# Mutating a nanobody against a GCN5-related N-acetyltransferase

The target is a GCN5-related N-acetyltransferase from Alphaproteobacteria, and the sequence used here may be just one domain of it.

Target sequence: MEERASLETRWLDLTRRQMPEAAAERGWPIRFDHCFQRVLLDNAVRGVWYDAITGRPAYRHAPADILVTAIELGEAALAGRADISDLNRRSLTWRGKRGPSA

Starting nanobody (VHH): AVQLQASGGGFVQPGGSLRLSCAASGFTSDSYAMGWFRQAPGKEREFVSAIRMKYGLTYYADSVKGRFTISRDNSKNTVYLQMNSLRAEDTATYYCAAVLFPPGRSAEDYDYWGQGTQVTVSS

This is the structural model for those sequences.
């Protein structure tokens, strides 16, 4: 298993640099690091991440299986194997951003 | 097409050891997980262990923790299950399984399955 510090470094580079750069290049519907962090963590827990992760910042407190899942989702989005728009839609649905029927 | 080839089953005395192997072919990236399930006659398939191939994160059923060790060799797309301190209740058909993303603890979380290999722990 990869060391925790390396996973946290990978997470920060992924969400703060790689995904924002891809978003600008590819015209993604979300563009900022905190949006990517929300979307990836929500999808990793399949809900609202702060219901499953206690403590801040989330990436330091997330169980390893949640953090690795979130990282692999972001890597899949960069590779075109996952649809960032769909991941964002799922995150917003869990948070009730689409209205009461969502 | 993804194919899984399991091997390494056999007969062993209680307290003995066996090592199972499962080789995968047809995956185009290392962003997948592999694992093992087992099924005794008349019982449901139960989770044993899984590993994420890229980052090496491992998962174990409580009943096998400390006795079984899952490992991988990414150059061969192969996982191994080292089974130590075997008991009669470990007797089952063992199935290798895989999923592109992400792993889980239920059989329905896995999309690809190998043929079973029999493990018999005989007292």

Residues are numbered sequentially along each chain, not by an antibody scheme. The site centres on the target helix spanning A64 to A76, together with the nearby N-terminus. This helix mixes the acidic D65, E72 and E75 with the polar T69 and the hydrophobic V68, I71 and L73. The starting nanobody meets it through CDR2 and CDR3.

All structures and changes in binding described here are computed, and none has been checked by experiment. Each variant is built on and compared with the best design so far, called the reference.

## CDR2 on the helix and N-terminus

For the R52L variant, the predicted strength of binding shrinks sharply. In the reference, binder R52 forms a salt bridge with target E72, hydrogen-bonds to T69 and rests against V68 and T69. With leucine, the nanobody cannot be placed reliably on the target. Leucine offers neither a charge nor a side-chain donor, which probably leaves this polar stretch of helix without a partner. R52 stays.

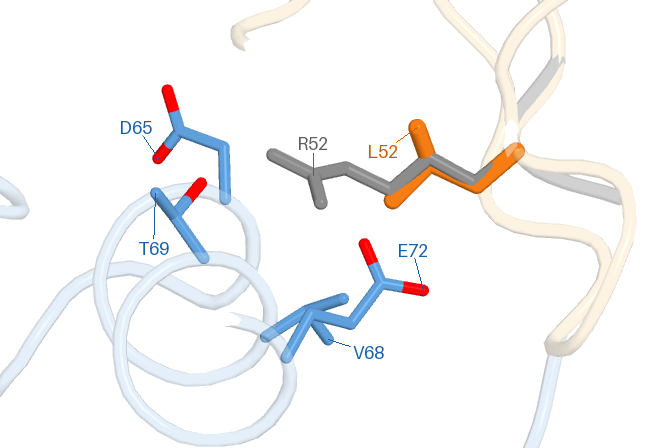
R52L laid onto the reference pose near target D65, V68, T69 and E72, with the old side chain in gray, the new one in orange and target residues in blue. The close-ups each come from a single predicted structure, whose polar contacts are dashed; the discussion ignores those that don't recur across predictions.

Modelled binding of the target after L57W deteriorates severely. Binder L57 sits against target M1, A64, D65 and V68, whereas the tryptophan variant has no dependable binding mode. An indole ring may simply be too large for the space between the helix and the N-terminus, and leucine is retained.

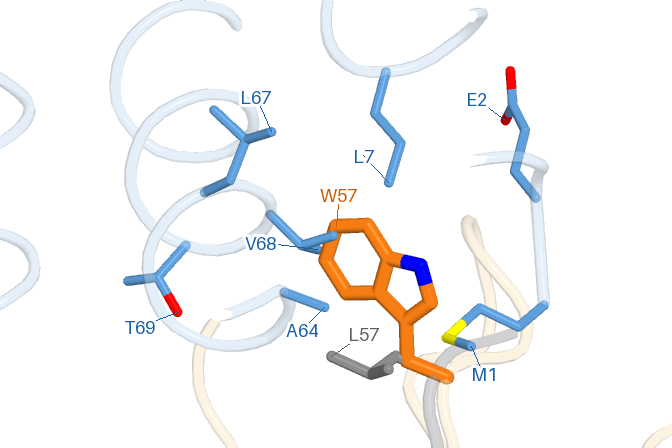
L57W overlaid on the reference pose, with target residues including M1, A64 and V68.

The G56Y mutation enhances predicted affinity for the target. Glycine only grazes target M1, while tyrosine lies against it and makes a main-chain hydrogen bond to the backbone of target E2. Binder R52 gives up its packing against target T69. The ring may add useful surface or help shape the loop at this edge of the site. G56Y becomes the reference.

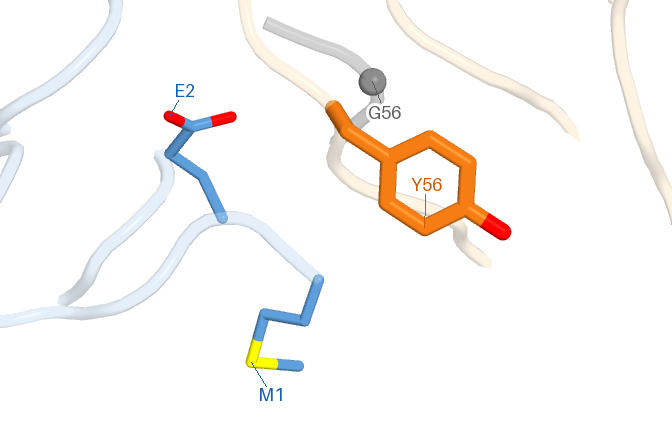
G56Y beside target M1 and E2.

## CDR1 and CDR2 at the edges of the site

The S31W variant's computed grip on the target is much looser than before. Binder S31, in CDR1, makes only glancing contact with target E72 and R81, and tryptophan leaves the complex without a trustworthy arrangement. A bulky, mostly nonpolar ring seems poorly matched to this charged rim, and the mutation is dropped.

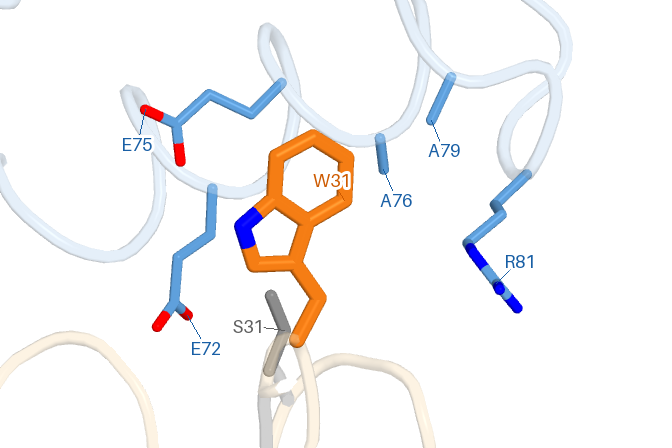
S31W with target E72, E75, A76, A79 and R81.

For the S31R variant, the expected strength of binding falls steeply. Arginine could in principle pair with target E72 or E75, but serine's light contacts give way to an uncertain placement of the whole binder. Its length, or repulsion from target R81, may be responsible. The reference is unchanged.

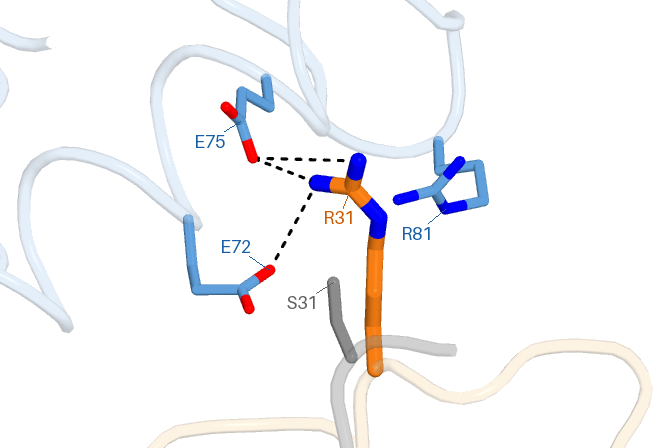
S31R near target E72, E75 and R81.

Predicted binding after S31N deteriorates. Asparagine engages more than serine does, hydrogen-bonding to target E72, E75 and R81. Binder R52 also regains its packing on target T69 and binder F101 reaches target A82, but binder Y56 loses its backbone bond to target E2. The new hydrogen bonds may not repay the cost of taking polar groups out of water, although the contacts alone do not settle this. Serine is kept.

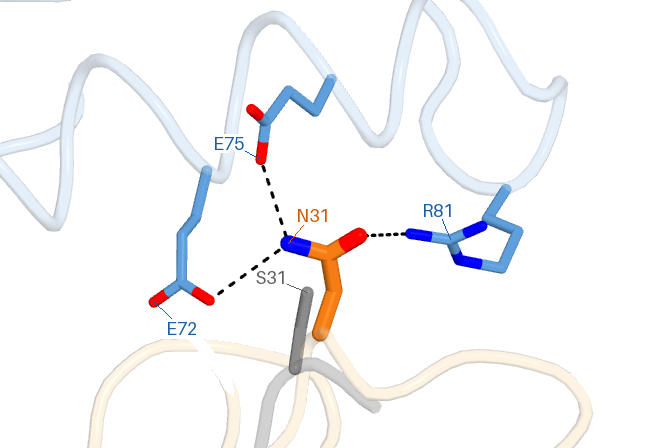
S31N alongside target E72, E75 and R81.

The Y56A mutation greatly reduces modelled affinity. Where tyrosine touches target M1 and bonds to the E2 backbone, alanine holds no consistent contact. Alanine has the same main-chain groups, so the ring may be helping to position this part of CDR2. The reference keeps Y56.

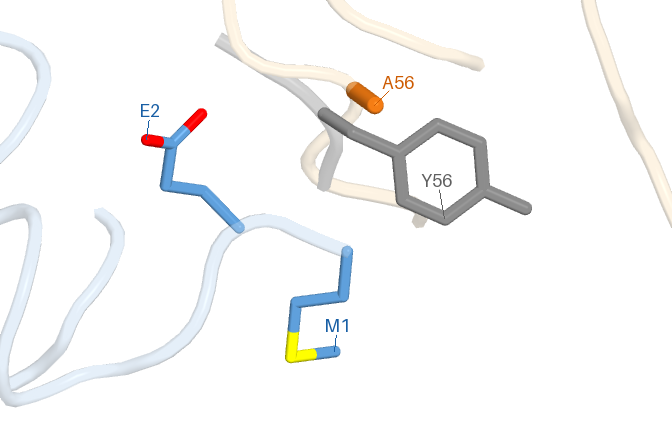
Y56A beside target M1 and E2.

## CDR3 beside target D65 and T69

The P102R variant's predicted grip on the target is tighter than before. Proline at this CDR3 position only leans on target T69. Arginine preserves that contact and adds a salt bridge to target D65 and a hydrogen bond to the backbone of target A44. Its long aliphatic stem and charged tip plausibly let it do both jobs.

Nearby, binder F101 picks up target A76. Binder Y56 loses its backbone bond to target E2, so that bond appears dispensable here. P102R is carried forward, making G56Y/P102R the reference.

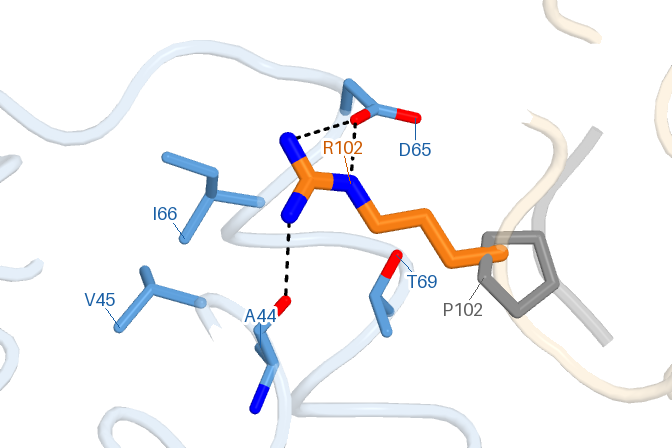
P102R among target A44, V45, D65, I66 and T69.

## The N-terminal edge and the charged rim

For the Y56I variant, the computed strength of binding shrinks. Tyrosine rests on target M1 in the reference, while isoleucine merely brushes M1 and E2. Hydrophobic character alone seems insufficient, perhaps because a branched chain cannot stand in for a flat ring. Y56 remains.

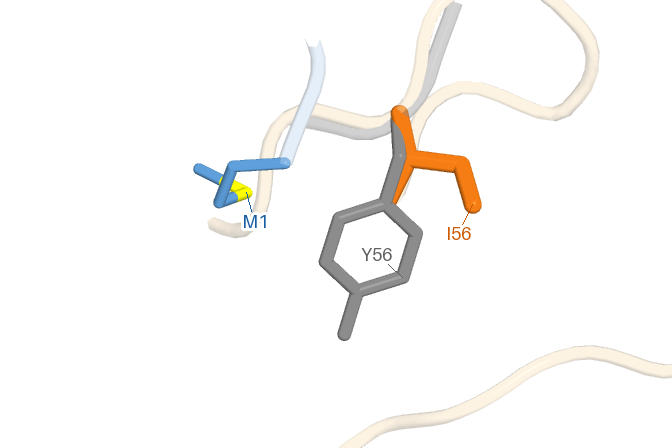
Y56I next to target M1.

Modelled binding after S31T deteriorates sharply. Threonine presses against target E72, which serine only skims, and binder L57 gains contact with target D65. These contacts do not explain so large a loss from one added methyl group. Every replacement tried at binder position 31 is larger than serine and fares worse, which suggests little tolerance for bulk. S31 stays.

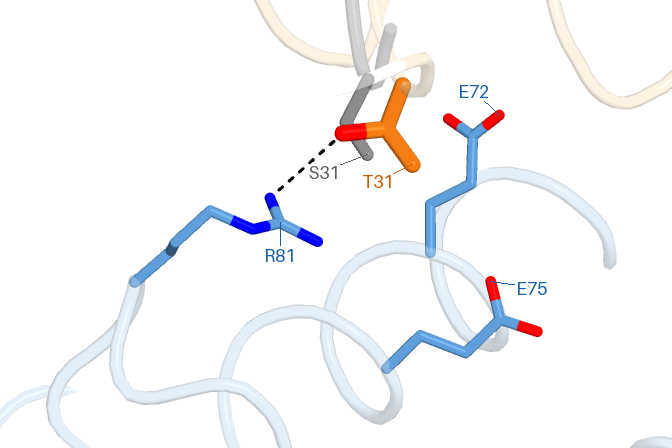
S31T with target E72, E75 and R81.

The Y56G mutation reduces predicted affinity. Restoring the original glycine removes steady contact with target M1. Binder L57 also trades target V68 for D65, and binder R52 loses a hydrogen bond that it makes to the D65 backbone in the reference. Tyrosine thus still helps with R102 present, possibly by influencing how the rest of CDR2 sits, and it is retained.

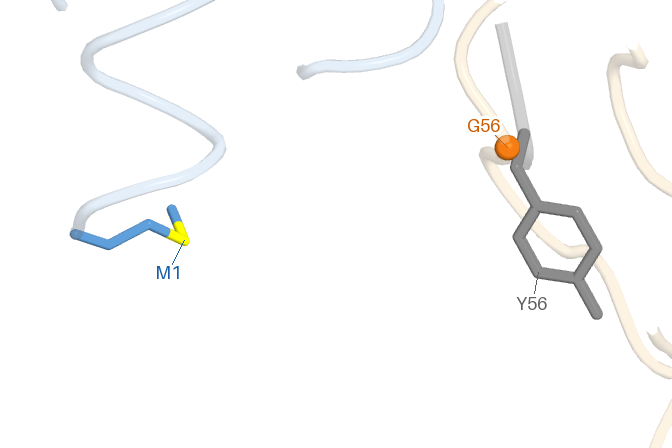
Y56G next to target M1.

## The CDR2 tip and CDR3 along the helix

The Y55H variant's expected grip on the target is far looser than before. Binder Y55 nestles among target E2, L7, V68, I71, E72 and E75, and hydrogen-bonds to E75. Histidine keeps only V68 and E72, and binder Y56 comes away from target M1.

New packing of binder R52 on target T69 and binder K54 on target E72 does not compensate. The smaller, more polar ring probably cannot bridge the helix and the N-terminal segment as tyrosine does. Y55 is kept.

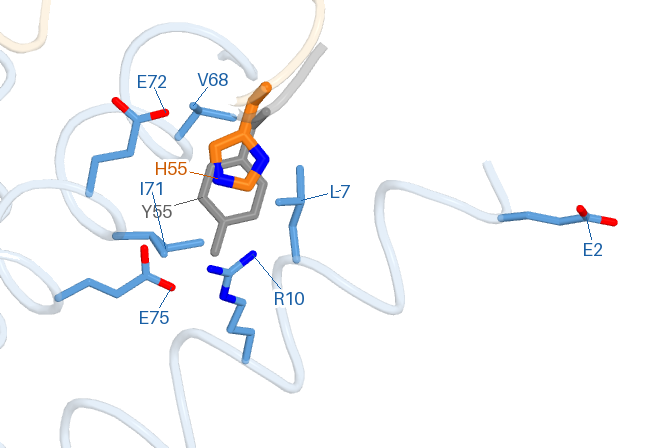
Y55H among target E2, L7, R10, V68, I71, E72 and E75.

For the Y56W variant, the predicted strength of binding declines. Both tyrosine and tryptophan lie against target M1, so the contacts offer no explanation. The larger fused ring may fit the loop less comfortably, and it is not adopted.

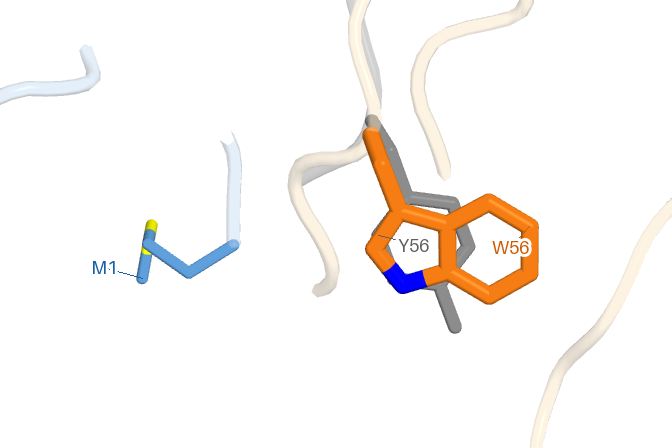
Y56W beside target M1.

Computed binding after K54R remains comparable. Binder K54 forms a salt bridge with target E75 while lying near the like-charged target R81. Arginine keeps that salt bridge and adds packing against target E72, with no clear benefit. The shared positive charge probably matters more than the shape that carries it. The reference retains lysine.

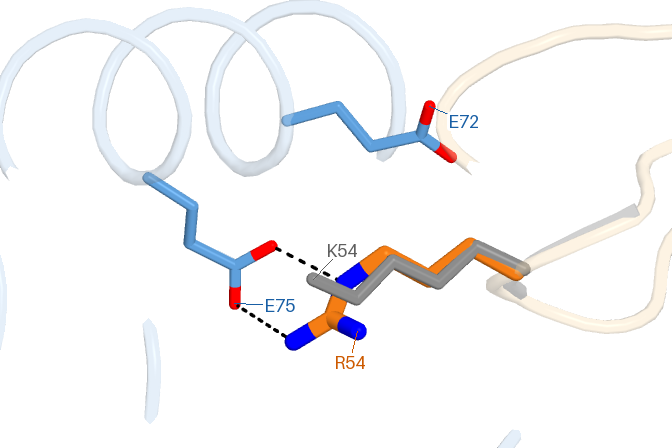
K54R with target E72 and E75.

The Y56F mutation is roughly neutral with respect to predicted affinity. Phenylalanine lacks tyrosine's steady contact with target M1 yet does about as well, while tryptophan keeps that contact and does worse. Touching M1 therefore cannot account for the pattern. A reading that also fits glycine, alanine and isoleucine is that a single six-membered aromatic ring suits the loop, with the hydroxyl optional. Tyrosine stays.

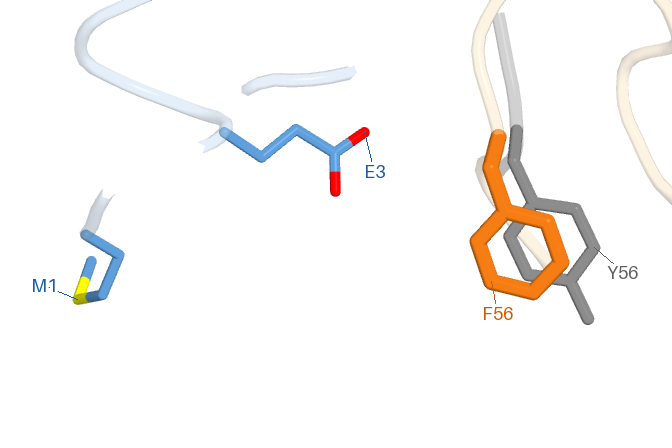
Y56F near target M1 and E3.

The F101D variant's modelled grip on the target is much looser than before. Binder F101, in CDR3, covers target E72, L73 and A76, whereas aspartate finds no lasting contact. Binder L57 also shifts from target V68 to D65. The mutation likely strips cover from a hydrophobic patch while bringing a negative charge toward an acidic helix. F101 is retained.

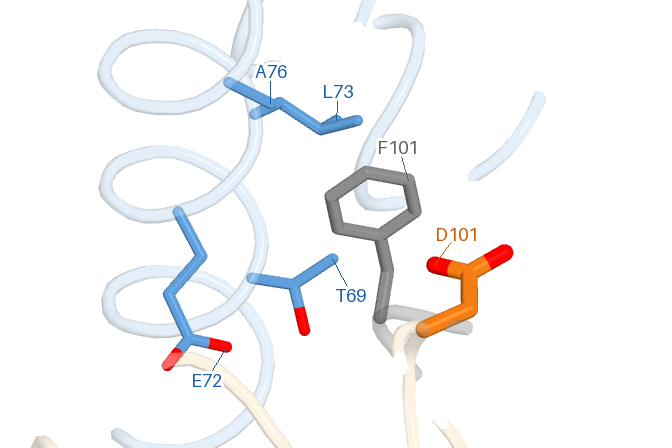
F101D with target T69, E72, L73 and A76.

## The whole interface

The best design is G56Y/P102R. It is predicted to bind far better than the starting nanobody, with moderate confidence in the modelled interface.

Final sequence: AVQLQASGGGFVQPGGSLRLSCAASGFTSDSYAMGWFRQAPGKEREFVSAIRMKYYLTYYADSVKGRFTISRDNSKNTVYLQMNSLRAEDTATYYCAAVLFRPGRSAEDYDYWGQGTQVTVSS

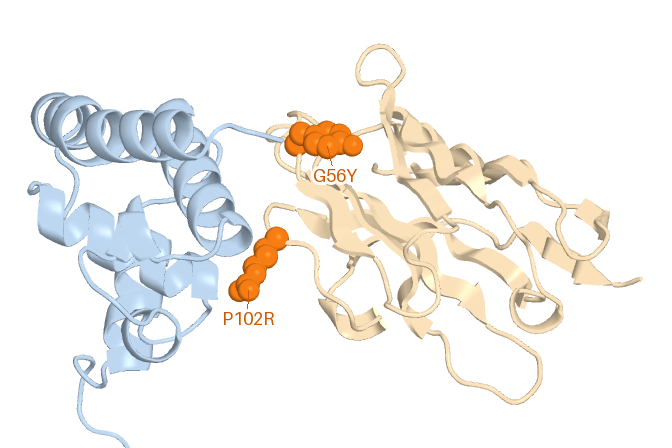
The final complex, with the target in pale blue, the binder in pale orange and the G56Y and P102R side chains as orange spheres.

The predictions favor a binder that meets the helix's acids with long, positive side chains. Binder R52 pairs with target D65 and E72, binder R102 reaches target D65 and the A44 backbone, and either lysine or arginine at binder position 54 serves target E75.

For the nonpolar surface, they favor binder Y55 between the helix and the N-terminal segment, L57 against target A64 and V68, and F101 over target L73 and A76. At the edges, they prefer tyrosine or phenylalanine at binder position 56 and a small serine at 31. Binder S29 and Y59 hydrogen-bond to target R81 and D65 respectively, though no variant tests them.

The predictions argue against swapping R52 for leucine, replacing Y55 or F101 with smaller polar residues, enlarging positions 31 or 57, or departing from a single aromatic ring at 56. Extra contacts at the charged rim are not in themselves a sign of stronger predicted binding.